# Side-chain recognition between a minibinder and an MPN domain

The surface covered by this binder lies on an MPN domain-containing protein from Chloroflexota. It spans two helical stretches and their neighbouring loops, where glycines and nonpolar side chains sit alongside several charged groups. The binder was a helical miniprotein of 72 residues.

Target sequence: MVQIKQEFVDDMVAHAKADLPNECCGILAGPSGQVGKVYRMSNVEASPFRFSMDPVELGRVDAEAGDNGWDLQVIYHSHTGSEAYPSDTDVRIAGGTAALWPDVRYVLVSLMDMDNPVVRIFQIADGAVIEEPLEVV

Starting binder sequence: MSKMARNLKASIEKALDTDEEFVDLVEKFIELGPLMAIFFFLMVLQDPDLRERVRSRPRPRAAVERLREAAQ

Here is the predicted structure of the unmutated complex.
Amino acid sequence: MVQIKQEFVDDMVAHAKADLPNECCGILAGPSGQVGKVYRMSNVEASPFRFSMDPVELGRVDAEAGDNGWDLQVIYHSHTGSEAYPSDTDVRIAGGTAALWPDVRYVLVSLMDMDNPVVRIFQIADGAVIEEPLEVV
Amino acid sequence: MSKMARNLKASIEKALDTDEEFVDLVEKFIELGPLMAIFFFLMVLQDPDLRERVRSRPRPRAAVERLREAAQ
């Protein structure tokens, strides 16, 4: 389970709003089960329906996190017009990113209701989606 | 070798258990985008053991060619 301070949840939501009409994406890195920093990443698709990340940016984040003794704990992205639940495409993408970070959690930020953003966290493994409680601290 | 690169190498090695697993992993990286496709392609190209294991099998070899094309 990953504990996330409110300030980082707020940062992900702010990032999602700032990138509209496009989906945003990013990384939460920290000690095991915790988050110490939000890395807002470029969505190289620049699309309201899809996201993709740059392995050079990912490599820099991985290296910086490693310098702190941290790992990547969460990959997050936003949905601009749908609920905070992984799509079939999101599950396929998670299958690929798992080759790089097999233990990472996935956070979805939904802006379907701009006044009431929804944030949910999942494990995605072998095509299976398992929701976890979001532990805000 | 970076942790990200070590993890990818291990995943490729596991996926080579069958042609189907390897082709599936390749397709996932193609879907991740051209930058991710080249990252995978270079991993295979630069590792002699992975290169030989892929080259000796027609379906993995064809998948790596698709990966190369997606990276361009």

In the starting complex, the binder's first helix lay against target Asp62, Asp71 and Ala99 through Trp101. Its second helix covered target Arg92, Ile93 and Gly96, and its third reached target Asp54, Pro55 and Leu58. All structures and binding changes described here were computed, not measured in the laboratory. Each variant carried a mutation in the binder and was compared with the parent sequence, the best design up to that point.

## 1. Phe39Asn

All told, the Phe39Asn variant was predicted to bind the target more weakly. Phe39, in the third helix, only grazed target Leu100, yet with asparagine the binder could not be placed confidently. So marginal a contact hardly explains the loss; the ring may have supported the binder's own fold.

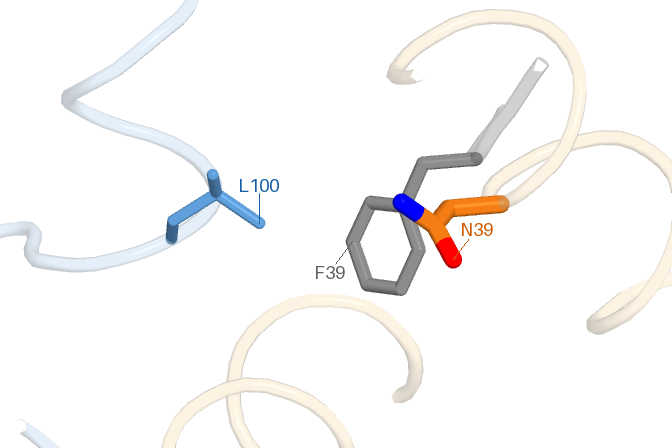
Phe39Asn beside target Leu100, with the old side chain gray, the new one orange and the target blue. Dashes in these pictures mark polar contacts in a single prediction; a bond that most other predictions lack is treated as absent in the text.

## 2. Asn7Tyr

The Asn7Tyr variant was modelled as a weaker binder than the parent sequence. Asn7, in the first helix, rested against target Leu100 and hydrogen-bonded to its backbone. Tyrosine kept the packing but lost the bond, and a new contact between binder Met4 and target Pro55 apparently did not compensate.

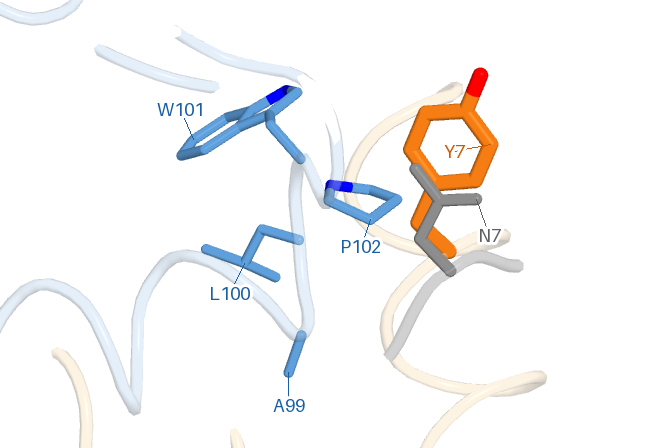
Asn7Tyr with target Ala99, Leu100, Trp101 and Pro102.

## 3. Glu31Gln

In predicted binding, the Glu31Gln variant was essentially unchanged, and it was not kept. Glu31, in the second helix, formed a salt bridge with target Arg92, whereas glutamine merely brushed target Arg50 and Arg92. The charge pair therefore seemed to contribute little, as is common where water competes for both partners.

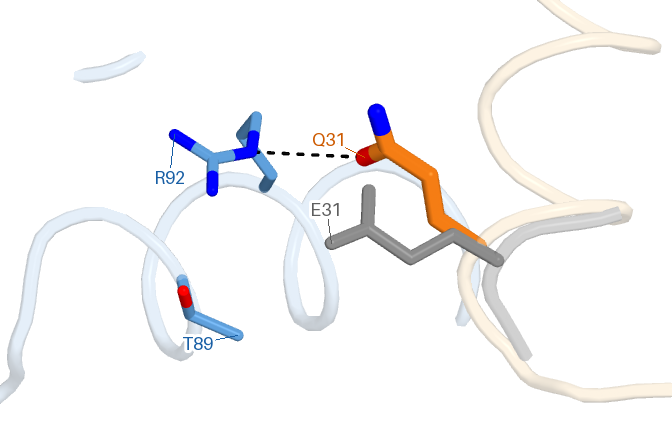
Glu31Gln near target Thr89 and Arg92.

## 4. Met1Arg

Overall, the Met1Arg variant was computed to bind more strongly, and it became the parent sequence. Neither residue, at the binder's amino terminus, held a lasting contact with the target, so direct contacts do not explain the gain. Longer-range attraction to acidic target residues such as Asp62 and Asp71 is one possibility.

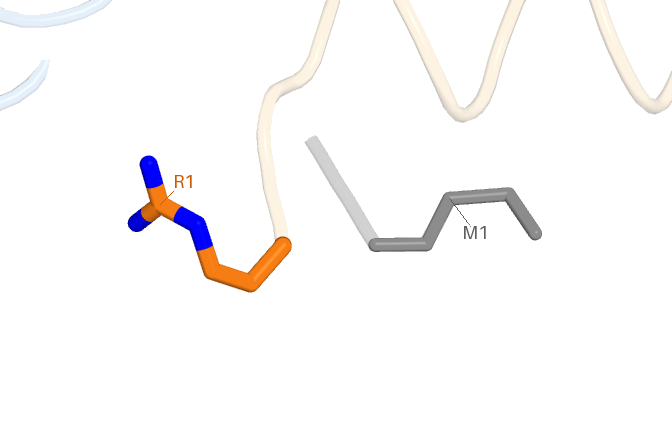
Met1Arg, with no target residue close enough to be drawn.

## 5. Leu32Val

The Leu32Val variant was predicted to be a far weaker binder than its parent. Leu32, in the second helix, lay on target Ile93 and Gly96 while its backbone hydrogen-bonded to target Ser52. Valine retained the packing without the bond, and binder Lys3, Lys28 and Leu35 also lost contacts. A shorter, β-branched side chain, less suited to a helix, may have altered how the whole binder sat.

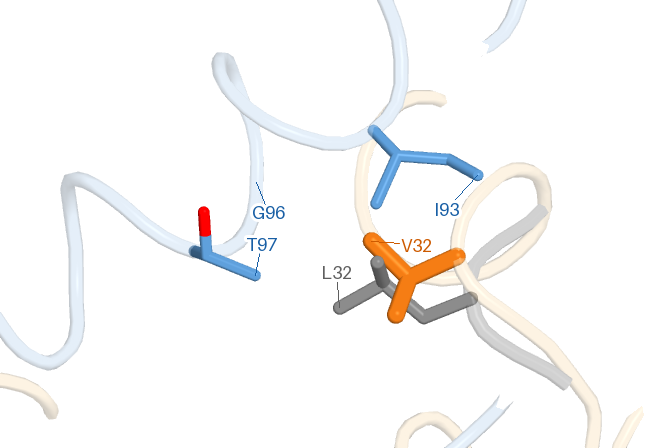
Leu32Val against target Ile93, Gly96 and Thr97.

## 6. Met36Glu

Modelled binding was severely impaired in the Met36Glu variant. From the third helix, Met36 had touched target Pro55 and Leu58; with glutamate, no reliable arrangement of the complex emerged. The likely cost was stripping water from a carboxylate against a nonpolar patch.

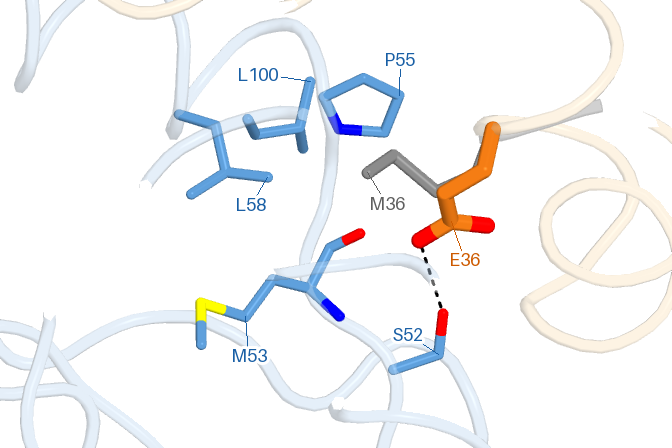
Met36Glu among target Ser52, Met53, Pro55, Leu58 and Leu100.

## 7. Leu35Asn

On balance, the Leu35Asn variant was expected to bind more weakly. Leu35, in the third helix, spanned target Val44, Asp54 and Pro55, of which asparagine reached only Pro55. Although binder Met36 picked up target Leu100, the polar replacement probably covered too little of this surface.

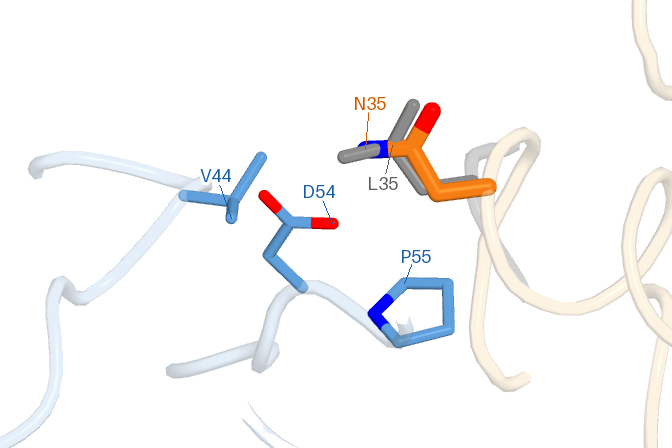
Leu35Asn beside target Val44, Asp54 and Pro55.

## 8. Glu31Trp

The Glu31Trp variant was computed to be a much weaker binder than the parent sequence. Tryptophan preserved a backbone hydrogen bond to target Arg50 and lay against target Thr89 and Arg92, but the salt bridge disappeared and binder Leu35 parted from target Asp54. Since glutamine had been tolerated, bulk is a likelier cause than the missing charge.

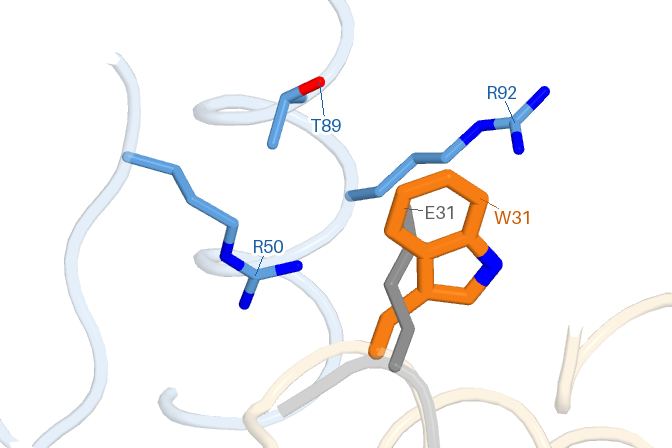
Glu31Trp with target Arg50, Thr89 and Arg92.

## 9. Asn7Phe

Predicted binding fell sharply in the Asn7Phe variant, whose position on the target was left uncertain. Phenylalanine has no side-chain group able to replace asparagine's hydrogen bond to the backbone of target Leu100. As with tyrosine, an aromatic ring seemed a poor exchange for that bond.

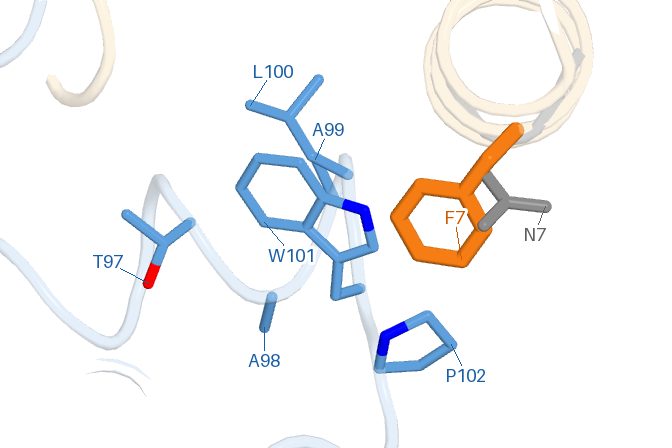
Asn7Phe laid onto the parent's pose, with target Thr97 through Pro102.

## 10. Met4Arg

All told, the Met4Arg variant was modelled to bind far more weakly. Met4, in the first helix, nestled among target Leu58, Asp62, Leu100 and Trp101, with its backbone bonded to Asp62. Arginine yielded no dependable complex. Despite the nearby aspartate, this largely hydrophobic site presumably could not accommodate a long, charged side chain.

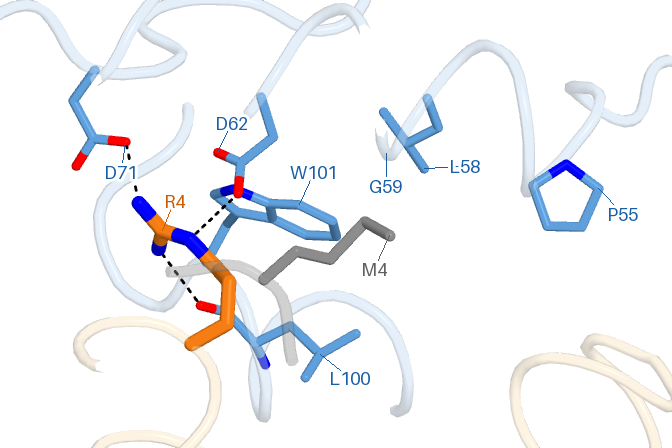
Met4Arg amid target residues including Leu58, Asp62, Leu100 and Trp101.

## 11. Leu32Met

The Leu32Met variant was predicted to be a stronger binder than its parent, and the mutation was carried forward with Met1Arg. Methionine preserved both the backbone bond to target Ser52 and the packing against target Ile93 and Gly96, while binder Met36 gained contact with target Met53. The flexible, unbranched chain may have let the neighbouring helix settle more closely.

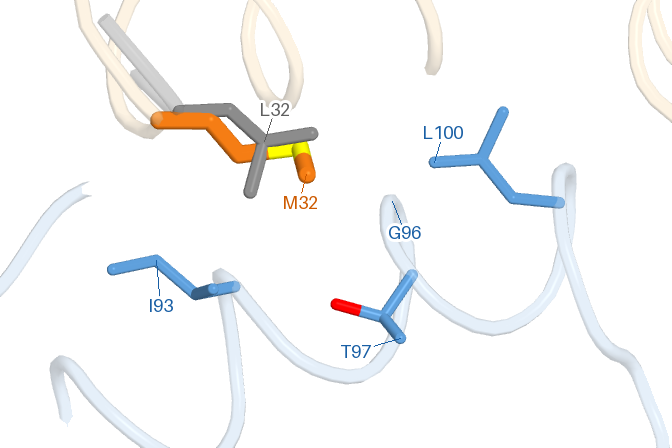
Leu32Met against target Ile93, Gly96, Thr97 and Leu100.

## 12. Glu20Asp

In computed binding, the Glu20Asp variant was about the same, and the parent sequence was retained. Neither acid engaged the target steadily from this part of the second helix, consistent with a conservative mutation outside the interface.

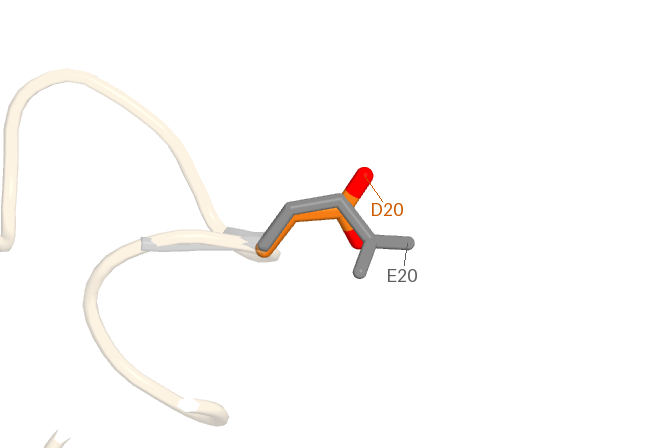
Glu20Asp, with no target residue near enough to appear.

## 13. Met4Val

Overall, the Met4Val variant was expected to bind much more weakly. Valine maintained the backbone bond to target Asp62 and still touched Asp62, Leu100 and Trp101, but not target Pro55, Leu58 or Gly59, which methionine reached in this parent. Hydrophobicity alone thus seemed insufficient: the site also called for length.

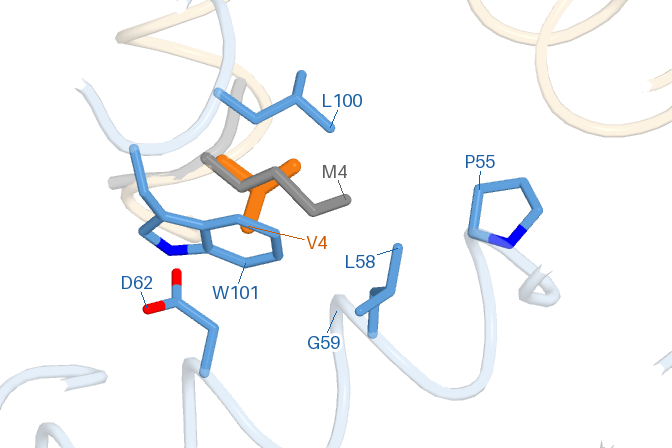
Met4Val among target Pro55, Leu58, Gly59, Asp62, Leu100 and Trp101.

## 14. Met32His

The Met32His variant was modelled as a far weaker binder than the parent sequence. Histidine kept the backbone bond to target Ser52 and the contact with target Ile93, but both it and binder Lys28 lost touch with target Gly96. Binder Met36 also traded target Met53 for Leu100. A rigid, polar ring probably fitted poorly over the glycine, where close approach depends on a complementary shape.

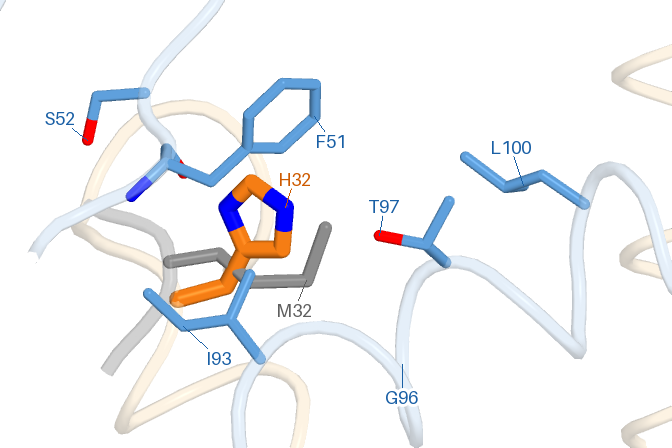
Met32His with target Phe51, Ser52, Ile93, Gly96, Thr97 and Leu100.

## 15. Asn7Met

Predicted binding was greatly impaired in the Asn7Met variant. Methionine touched target Leu100 without bonding to its backbone. Elsewhere, binder Lys3 lost its backbone bond to target Asp62, and binder Met36 left target Met53. That a flexible chain also fared badly pointed to the missing hydrogen bond, rather than aromatic bulk alone.

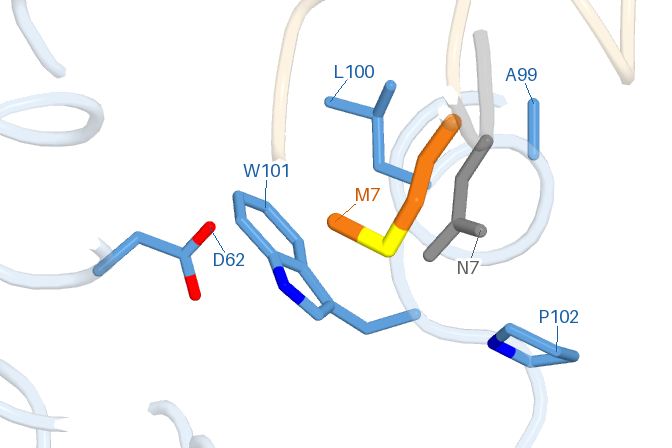
Asn7Met near target Asp62 and Ala99 through Pro102.

## 16. Met36Asp

Taken as a whole, the Met36Asp variant was computed to bind far more weakly. Methionine had rested on target Met53 and Pro55, whereas aspartate made no persistent contact. Binder Met32 lost its bond to target Ser52 and binder Leu35 its contact with target Asp54, although binder Phe39 gained target Leu100. Together with the glutamate result, this suggested that the patch disfavors negative charge.

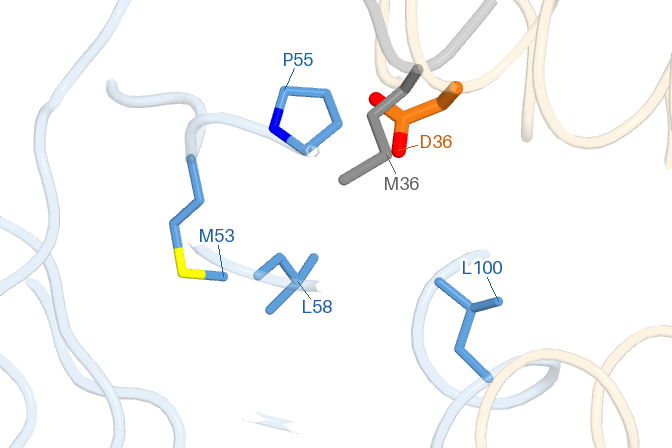
Met36Asp beside target Met53, Pro55, Leu58 and Leu100.

## 17. Leu8Asp

The Leu8Asp variant was predicted to be a much weaker binder than its parent. Leu8, in the first helix, leaned on target Leu100 and shared a main-chain hydrogen bond with target Ala99. The variant could not be positioned with confidence. Aspartate could in principle make the same bond, so replacing nonpolar packing with a charge was the more plausible cause.

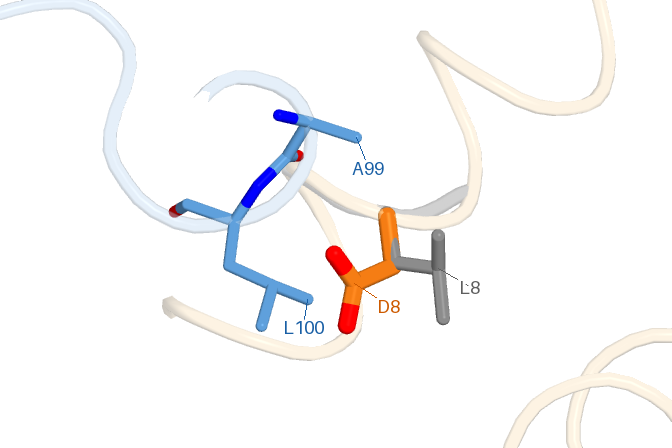
Leu8Asp laid onto the parent's pose, with target Ala99 and Leu100.

## 18. Asn7Leu

Modelled binding dropped steeply in the Asn7Leu variant. Leucine, close to asparagine in shape, touched target Leu100 and Trp101 but lacked the hydrogen bond. Binder Lys3 and Met32 gained contacts with target Asp62 and Thr97, respectively, while binder Phe29 and Met36 lost target Ala99 and Met53. Added packing again appeared unable to replace the amide.

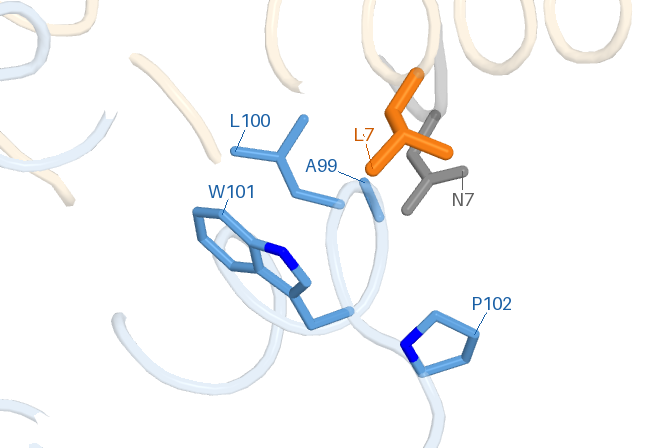
Asn7Leu with target Ala99, Leu100, Trp101 and Pro102.

## The resulting design

The best design combined Met1Arg/Leu32Met. It had a confidently modelled interface and was predicted to bind far better than the starting sequence.

Final binder sequence: RSKMARNLKASIEKALDTDEEFVDLVEKFIEMGPLMAIFFFLMVLQDPDLRERVRSRPRPRAAVERLREAAQ

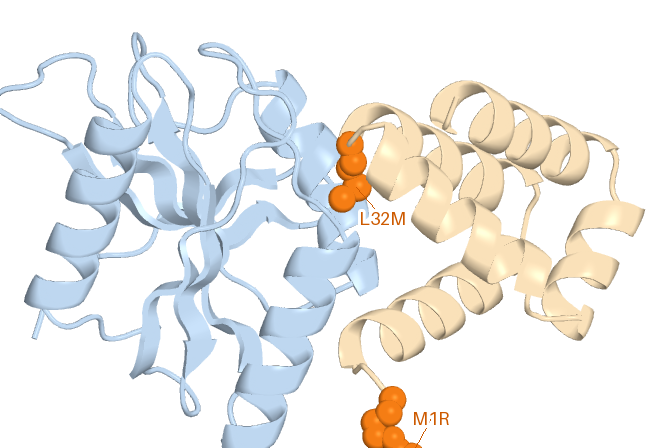
The final complex, with the target pale blue, the binder pale orange and the Met1Arg/Leu32Met side chains as orange spheres.

## What this target asks of a binder

The predictions favored long, flexible, nonpolar side chains at the heart of the interface. Binder Met4 reached from target Pro55 and Leu58 to Leu100 and Trp101, binder Met32 covered target Ile93 and Gly96, and binder Met36 met target Met53 and Pro55. Around them, binder Leu8, Leu35 and Phe39 were each preferred to the polar or charged replacement tried.

The clearest polar preference was binder Asn7. Its amide bonded to the backbone of target Leu100, and every substitute lowered predicted binding. Binder position 31 accepted glutamate or glutamine and position 20 either acid, while arginine was favored at position 1 for reasons the contacts left open.

On the binder, the predictions argued against charge at positions 4, 8 and 36, short β-branched side chains at 4 and 32, rings at 7, 31 and 32, and trading the hydrogen bond at position 7 for more hydrophobic surface.